# Side-chain swaps in an antibody Fv against a bacterial DUF5615 domain-containing protein

The binder covered two helical stretches of a bacterial DUF5615 domain-containing protein and their adjoining loops, a surface mixing hydrophobic and charged side chains. All structures and outcomes were computed predictions, and none came from an assay.

Target: MRFLVDAQLPPALARWLDVQGHEAKHVVDLDMAAASDASIWSRASEERAVIVTKDEDFAVWRTAVDGPVPVIVWLRFGNTRRSELLRRFEVLLPQIMSAMDAGETLIEIE

Starting Fv: VH: EVQLVESGGGLVQPGGSLRLSCAASGFTLSKYAMTWVRQAPGKGLEWVSVIGLGDKTYYADSVKGRFTISRHNSKNTLFLQMNSLRAEDTAVYYCARLGGLGEMDVWGQGTTVTVSS VL: DIQMTQSPSSLSASVGDRVTITCRASQSIDDFLNWYQQKPGKAPKLLIFAADNLQTGAPSRFSGSGSGTDFTLTISSLQPEDFATYYCQQFHKAPTLTFGQGTKLEIK

Predicted starting complex, target first:
């Protein structure tokens, strides 16, 4: 698994990313829809997965943790139609991947 | 000029096998997810299979275990291997290109598969 | 599994009429819905993607609307070349790409 998409984002984002070759799962498809942020963090750390979220808390928590942290993609854009969210993510994905390859561990998208 | 052309359809007995081909031109097939969709005579469209960019494959329950989607990227060609064919597999088979919003924006003309004793 | 139910199954209309075809999903699919037109003996052709985006080259008399479970395809002024069968298709549950059963439009 490369991307772990949290509950606030549409499951279609993860499912479509997986079809597009990016090995993505949404927490609902892992039976983790009610999972705590700590459980999502732990799962991503074990699998070396990138957390995709709208939740500021993951960005804040990375500053409080000793040792390696999962990469966070933090979507900060406002109310967006679900199809528009997918389109924007797909367009930005090459830049997101490039930032990750350059060693960035927090990638904010506005 | 973007185009998909299917071939390999024909008459086959129940239990038989058939391999469909879908040749792409005007675009690089390996840059897209690809799908097969079928249509039984007088019936609606039915999704059959998807192959993703990482060559991960997905199947409708009605064909899982019998059909195999694959592609040969150097030949720019998509395939559907159909084994253990049944009368209910009788249909026109279309290949289509999938866009990022699940839209099928390019379709082939279809190839007819008839499964009859 | 998502069930896609179109209404009506068939209809007849006259040239110039405003026509509305509906598609209902058994659960919310957000705006992840596409519409296709299929003429007899031909492959389907994409008309509308993501509920309300007109595909390049499709006539401007076609429009789509809706989100959640209820979607509509509208033809503002029916033309003779619009007789066809129309299908909705969801991608919320990709890679499963469920189609509605189709709506056959006949011109009087």
């Amino acid at each position: 698994m490369r991307f772990l998409v949290d509950a606030q984002l549409p499951p279609a984002l993860a499912r479509w990313l997986d079809v597009q070759g990016h090995e993505a799962k949404h927490v609902v498809d892992l039976d983790m829809a009610a999972a705590s942020d700590a459980s999502i963090w732990s799962r991503a750390s074990e699998e070396r997965a990138v957390i995709v979220t709208k939740d500021e808390d993951f960005a804040v928590w990375r500053t409080a943790v000793d040792g390696p942290v999962p990469v966070i993609v933090w979507l900060r854009f406002g109310n967006t139609r679900r199809s528009e969210l997918l389109r924007r993510f797909e367009v930005l994905l090459p830049q997101i991947m490039s930032a990750m390859d350059a060693g960035e561990t927090l990638i904010e998208i506005e | 000029e973007v185009q998909l052309v299917e071939s390999g359809g024909g008459l086959v007995q129940p239990g038989g096998s058939l391999r469909l081909s879908c040749a792409a031109s005007g675009f690089t097939l390996s840059k897209y997810a690809m799908t097969w969709v079928r249509q039984a005579p007088g019936k609606g469209l039915e999704w059959v299979s998807v192959i993703g960019l990482g060559d991960k494959t997905y199947y409708a329950d009605s064909v899982k275990g019998r059909f195999t989607i694959s592609r040969h990227n150097s030949k720019n060609t998509l395939f559907l291997q159909m084994n253990s064919l049944r009368a209910e597999d009788t249909a026109v088979y279309y290949c289509a290109r999938l866009g990022g919003l699940g839209e099928m924006d390019v379709w082939g003309q279809g190839t007819t598969v008839t499964v009859s004793s | 599994d998502i069930q896609m139910t179109q209404s009506p199954s068939s209809l007849s209309a006259s040239v110039g009429d405003r026509v509305t075809i509906t598609c209902r999903a058994s659960q919310s699919i957000d705006d992840f819905l596409n519409w296709y037109q299929q003429k007899p003996g031909k492959a389907p052709k994409l008309l509308i993607f993501a509920a309300d985006n007109l595909q390049t080259g499709a006539p401007s008399r076609f429009s789509g609307s809706g989100s959640g479970t209820d979607f509509t395809l509208t033809i503002s002024s029916l033309q003779p070349e619009d007789f066809a069968t129309y299908y909705c298709q969801q991608f919320h549950k990709a890679p499963t790409l469920t189609f509605g059963q189709g709506t056959k439009l006949e011109i009087k």

H: and L: mark the binder's heavy and light chains, each numbered sequentially; unprefixed residues belong to the target. Each trial was compared with the reference, the best design up to that point.

## Trial 1: H:L101D + L:D52W + L:K93Q

H:L101 lay against S83 and R87, L:D52 formed a salt bridge with R81, and L:K93 sat near the like-charged R15. The swaps were flagged for a large predicted affinity loss and discarded. No reliable pose emerged, but losing both leucine packing and a salt bridge was a plausible cause.

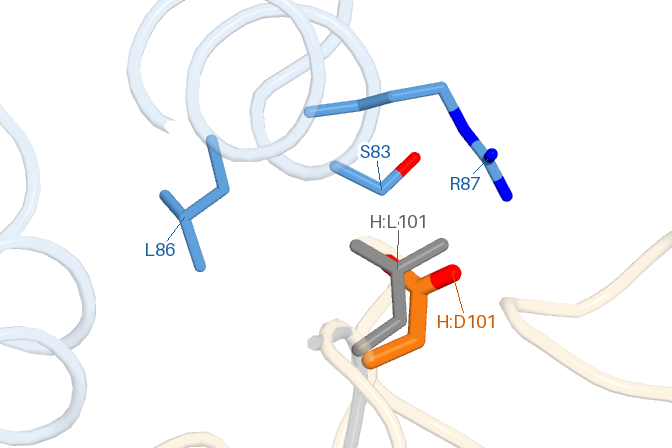
H:L101D laid onto the reference pose near S83, L86 and R87, with the old side chain gray, the new one orange and target residues blue. These views use one predicted model apiece and draw its polar contacts as dashes; the description keeps to bonds found in a majority of the models.

## Trial 2: H:G52E + L:F49I + L:K93R

H:G52 grazed V19, the framework residue L:F49 grazed R87, and L:K93 neighbored R15. With these swaps, affinity was expected to fall steeply, and the reference stood. The complex could not be placed confidently. Glutamate may have crowded the glycine site, while arginine kept a positive charge beside R15.

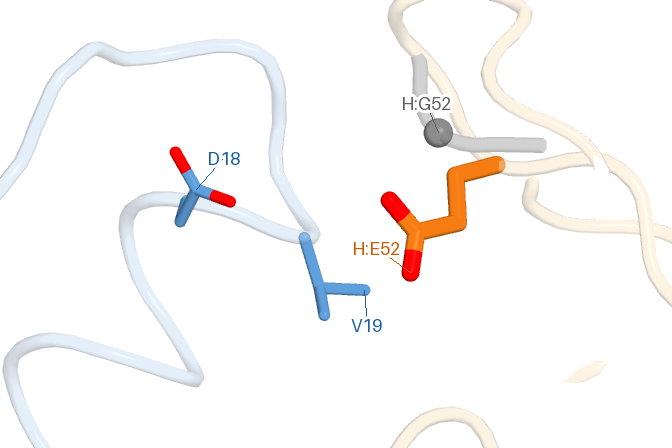
H:G52E beside D18 and V19.

## Trial 3: H:Y32N + H:G100V + L:D31F

H:Y32 had no steady target contact, and H:G100 only brushed W16 and E90. L:D31 formed a salt bridge with R81 and hydrogen bonds with S83. The computed call was better, and this variant became the reference.

H:V100 packed against W16, L86, R87 and E90, with a backbone hydrogen bond to E90. L:F31 rested on R82, S83 and L86, while H:N32 remained uninvolved. Burying nonpolar surface around L86 probably outweighed the lost polar bonds, although no swap was tested alone.

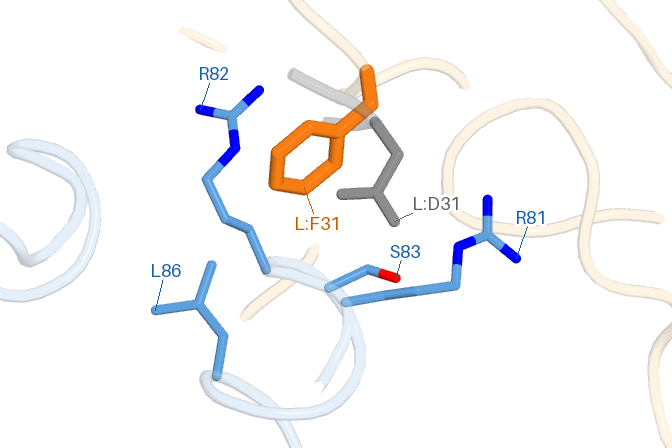
L:D31F among R81, R82, S83 and L86.

## Trial 4: H:A33K + H:Y58W + L:F91Y

H:A33 and L:F91 touched W16, while H:Y58 lay on V19 and hydrogen-bonded to the D18 backbone. The predicted binding verdict was strongly unfavorable, and the swaps were dropped. No dependable structure resulted; a charge and a hydroxyl may have been poorly suited to the packing around W16.

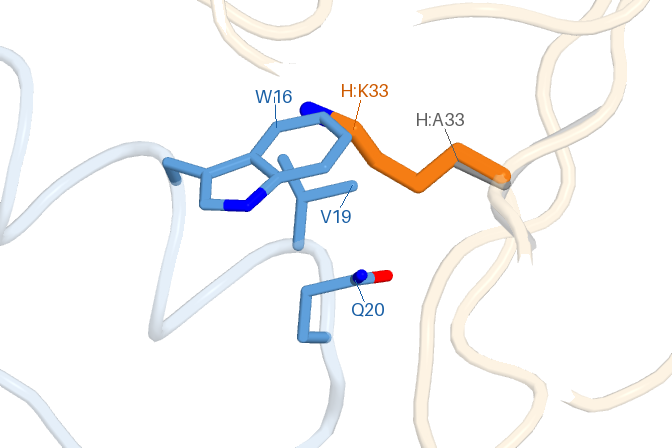
H:A33K laid onto the reference pose near W16, V19 and Q20.

## Trial 5: H:G99M + L:F49R + L:F91L

H:G99 skimmed W16 and E90, L:F49 leaned on R87, and L:F91 on W16. The prediction flagged a large affinity loss, leaving the reference unchanged. The pose was uncertain, but the new arginine may have repelled R87, and leucine offered W16 no aromatic partner.

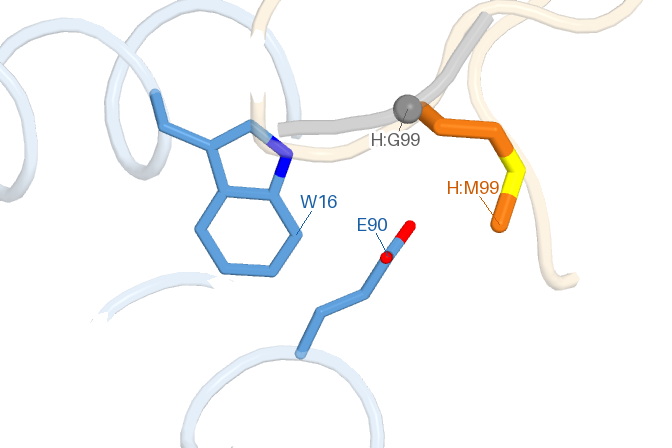
H:G99M near W16 and E90.

## Trial 6: H:G52I + H:L101F + L:F31D

H:G52 lightly contacted V19 and Q20. H:L101 and L:F31 both covered S83 and L86, and also reached R87 and R82, respectively. After these swaps, affinity was expected to decrease sharply, so none was kept. No trustworthy pose was available. Extra heavy-chain bulk or the loss of the light-chain ring could have been responsible.

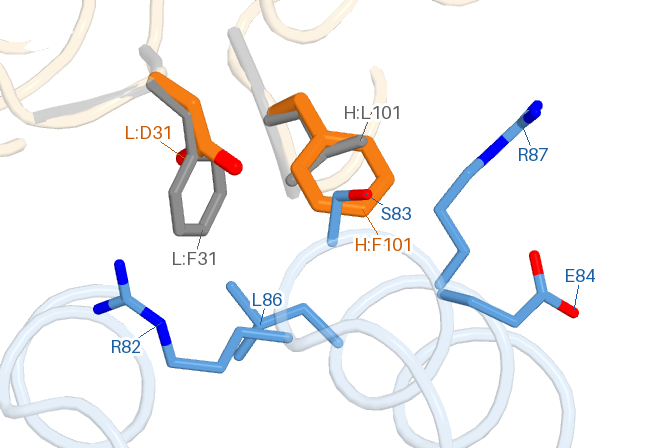
H:L101F + L:F31D laid onto the reference pose near R82, S83, L86 and R87.

## Trial 7: H:Y58L + H:G99K + L:D30W

H:Y58 engaged V19 and the D18 backbone, H:G99 hardly reached W16 and E90, and L:D30 formed a salt bridge with R82. The computed call was far worse, and the reference held. The new contacts were unresolved, although leucine lacked tyrosine's hydroxyl and tryptophan could not replace the ion pair.

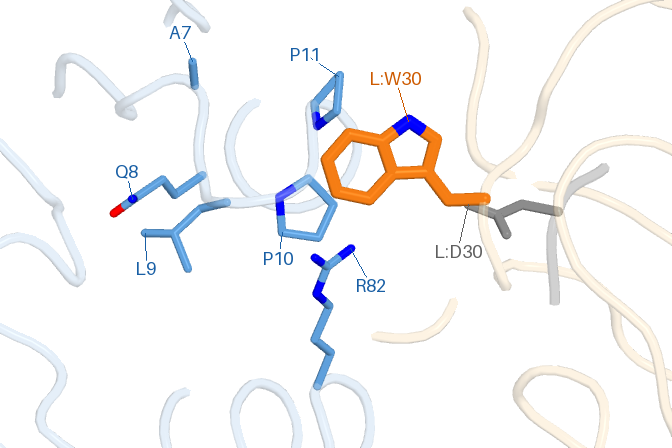
L:D30W near Q8, P10, P11 and R82.

## Trial 8: H:V100G + L:F31D + L:A94L

H:V100 contacted W16, L86, R87 and E90; L:F31 covered R82, S83 and L86; and L:A94 touched R15. The modelled binding verdict was unfavorable, and the variant was set aside.

Glycine kept only glancing contacts, L:D31 recovered its bonds to R81 and S83, and L:L94 reached W16 and V19. These gains apparently did not repay the lost valine and phenylalanine packing.

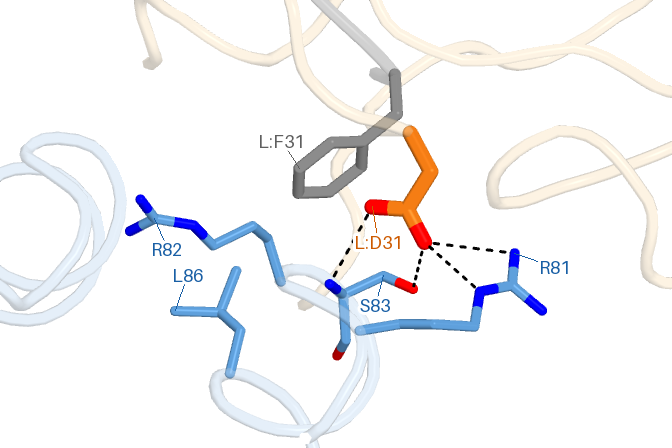
L:F31D among R81, R82, S83 and L86.

## Trial 9: H:G99K + H:V100G + L:K93Q

H:G99 brushed W16 and E90, H:V100 packed against both as well as L86 and R87, and L:K93 grazed R15. The set was flagged for a large predicted affinity loss and rejected. The binding geometry was unclear; removal of the valine was a likely contributor.

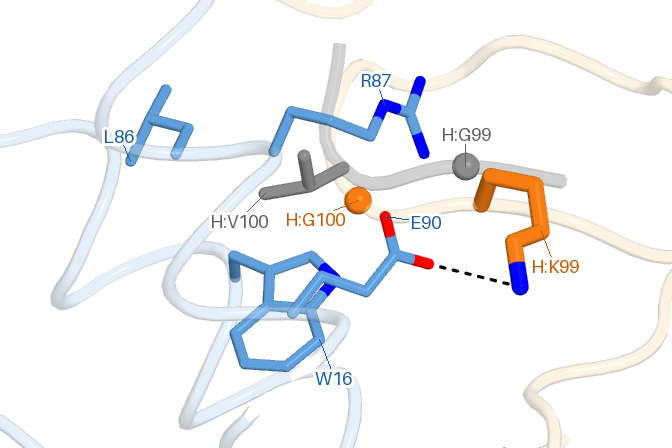
H:G99K + H:V100G near W16, L86, R87 and E90.

## Trial 10: H:G99K + H:V100G + L:F31D

H:G99 skimmed W16 and E90, H:V100 spanned both helices from W16 to L86, R87 and E90, and L:F31 lay on R82, S83 and L86. With these swaps, affinity was expected to drop substantially, and the reference remained.

H:K99 only grazed W16 and formed no salt bridge. H:G100 made a backbone hydrogen bond to W16, and L:D31 returned to R81 and S83. The variant seemed to have surrendered hydrophobic packing while adding an unpaired charge.

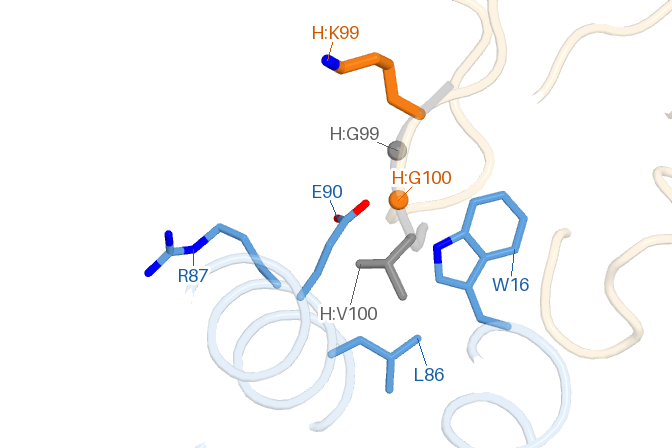
H:G99K + H:V100G beside W16, L86, R87 and E90.

## Trial 11: H:G99K + H:G102F + L:F49D

H:G99 lightly touched W16 and E90, H:G102 had no persistent target contact, and L:F49 rested on R87. The computed call was better, making this the new reference.

H:K99 formed a salt bridge with E90, L:D49 formed another with R87, and H:F102 covered R15, W16 and V19. Complementary charges and added aromatic packing probably contributed, in unknown shares. The lysine had missed E90 in trial 10, suggesting that its placement depended on neighbors such as H:V100.

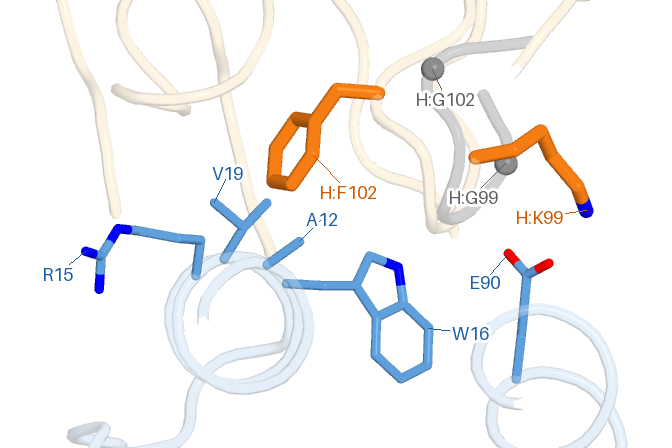
H:G99K + H:G102F near R15, W16, V19 and E90.

## Trial 12: H:G52M + H:K56Y + L:F31W

H:G52 grazed V19. H:K56 formed a salt bridge with D18, hydrogen-bonded to the D18 and H22 backbones and touched G21, while L:F31 covered P10, R82 and S83. The predicted binding verdict was strongly unfavorable, and the swaps were discarded.

H:M52 packed against V19 and Q20, and H:Y56 against Q20 and G21, but the lysine's polar bonds disappeared, as did the backbone bond between H:L53 and V19. L:W31 no longer lay on S83. Here, added bulk seemed a poor substitute for the hydrogen bonds holding CDR-H2.

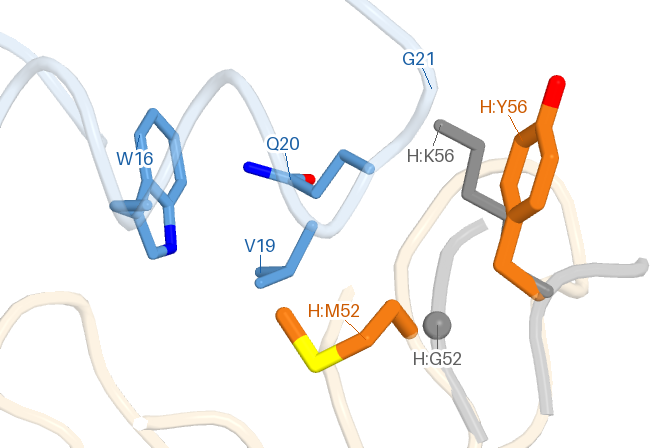
H:G52M + H:K56Y near V19, Q20 and G21, with the old binder laid onto the new pose.

## Trial 13: H:F102Y + L:F31W + L:A94I

H:F102 covered R15, W16 and V19; L:F31 met P10, R82 and S83; and L:A94 brushed R15. The prediction flagged a large affinity loss, and the reference stood. All three side chains grew, so crowding was possible, but no reliable pose supported that explanation.

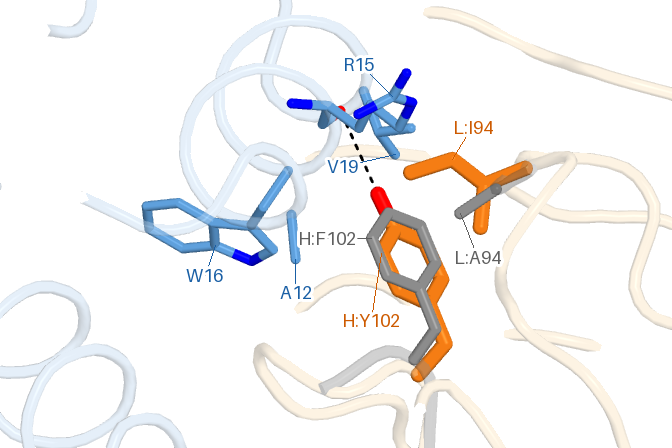
H:F102Y + L:A94I near A12, R15, W16 and V19.

## Trial 14: L:N53S + L:K93Q + L:A94L

L:N53 lay against R87, L:K93 had no stable target contact, and L:A94 skimmed R15. With these swaps, affinity was expected to increase, and all three entered the reference.

L:S53 hydrogen-bonded to R87, L:Q93 packed against and hydrogen-bonded to R15, and L:L94 only brushed R15 and V19. Elsewhere, L:F31 and L:F32 gained contact with L86, while H:K56 lost its D18 salt bridge. Neutral hydrogen-bond acceptors plausibly suited the arginines, although the individual effects were not separated.

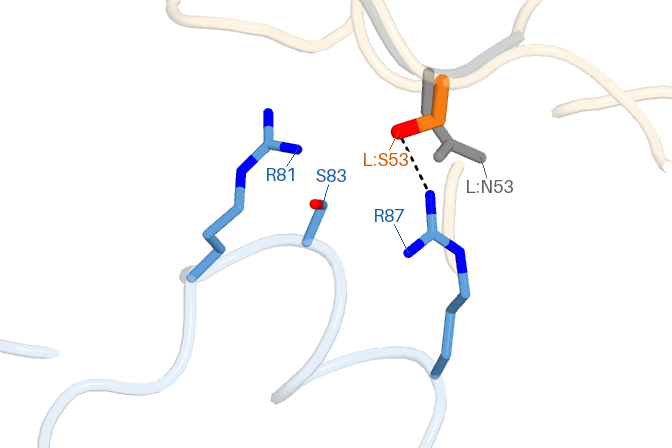
L:N53S near R81, S83 and R87.

## Trial 15: H:L101K + L:D30I + L:Q93R

H:L101 covered S83, L86 and R87, L:D30 paired with R82, and L:Q93 hydrogen-bonded to R15. The computed call was far worse, and nothing was carried forward. The pose was undetermined, but each swap made the binder more positive near a target arginine, suggesting electrostatic mismatch.

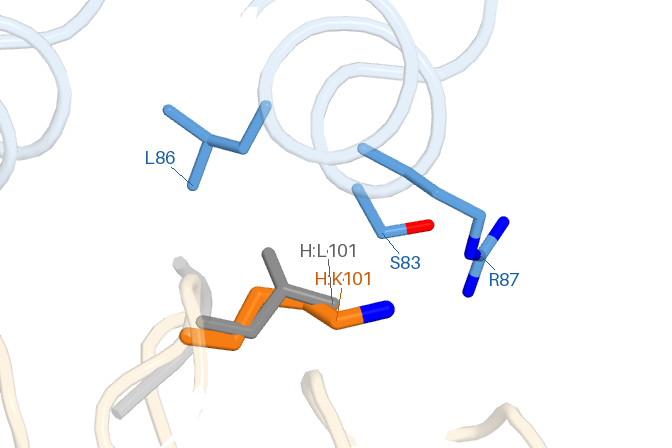
H:L101K beside S83, L86 and R87.

## Trial 16: H:G52M + H:F102I + L:F31Y

H:G52 grazed V19, H:F102 rested on R15 and W16, and L:F31 contacted P10, R82, S83 and L86. The modelled binding verdict was strongly unfavorable, so the reference held. No confident structure emerged. Replacing the glycine or reshaping either phenylalanine site may have disturbed the fit.

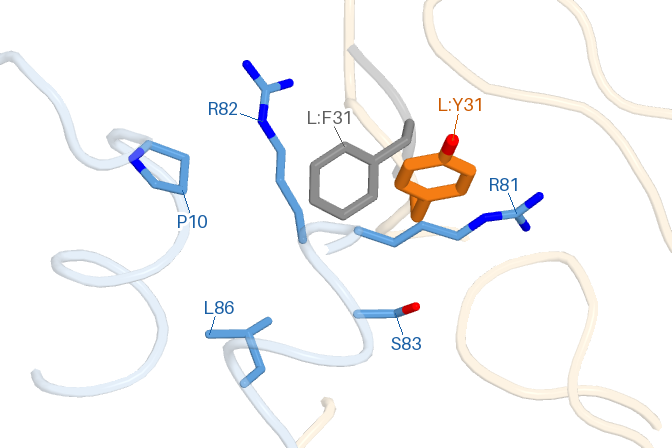
L:F31Y among P10, R82, S83 and L86.

## Trial 17: H:L53R + H:K56R + L:D52E

H:L53 touched Q20 and shared a backbone hydrogen bond with V19. H:K56 bonded to the D18 and H22 backbones and lay on G21, while L:D52 paired with R81. The swaps were flagged for a large predicted affinity loss and dropped.

Most interactions survived, and H:R56 added a salt bridge with D18, although it left G21 and L:F31 lost L86. These modest changes did not explain the size of the loss.

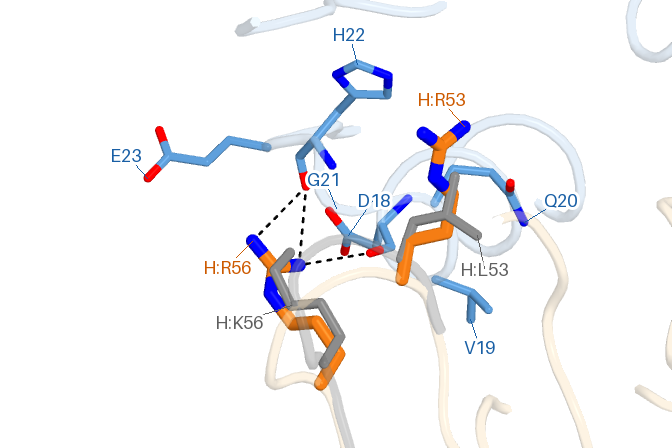
H:L53R + H:K56R near D18, V19, Q20, G21 and H22.

## Retained swaps: H:Y32N + H:G99K + H:G100V + H:G102F + L:D31F + L:F49D + L:N53S + L:K93Q + L:A94L

The best design was that of trial 14, which included the swaps from trials 3 and 11. It was predicted to bind far better than the starting Fv, with a confidently modelled interface.

Final Fv: VH: EVQLVESGGGLVQPGGSLRLSCAASGFTLSKNAMTWVRQAPGKGLEWVSVIGLGDKTYYADSVKGRFTISRHNSKNTLFLQMNSLRAEDTAVYYCARLKVLFEMDVWGQGTTVTVSS VL: DIQMTQSPSSLSASVGDRVTITCRASQSIDFFLNWYQQKPGKAPKLLIDAADSLQTGAPSRFSGSGSGTDFTLTISSLQPEDFATYYCQQFHQLPTLTFGQGTKLEIK

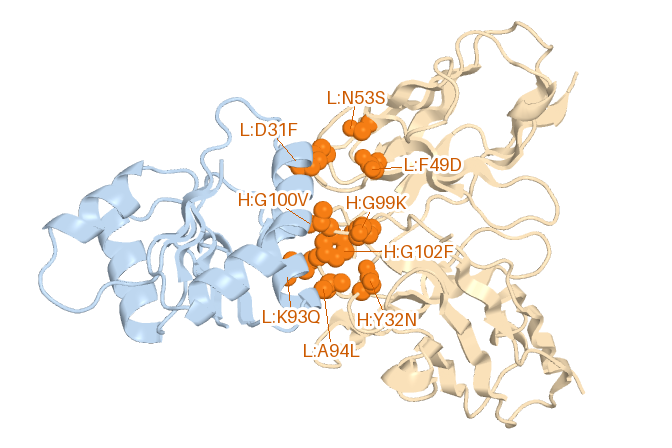
The whole final complex, with the target pale blue, the binder pale orange and side chains that differ from the start as orange spheres.

The predictions favored a hydrophobic center: H:V100 and H:L101 over L86, H:V100 and H:F102 against W16, and L:F31, L:F32 and L:F91 across the patch formed by P10, A12 and L86. Around it they favored complementary charges, with H:K99 facing E90 and L:D30, L:D49 and L:D52 facing R82, R87 and R81, respectively. Neutral polar side chains at L:S53 and L:Q93 bonded to R87 and R15, while H:L53 and H:K56 held the target backbone at D18, V19 and H22.

They disfavored variants that added positive charge near the target's arginines, replaced H:G52, returned H:V100 to glycine, or exchanged L:F31 or H:F102, even for other aromatics. Because swaps always came in groups, these preferences were inferred from combinations, and a residue such as H:K99 appeared in both better and far worse designs.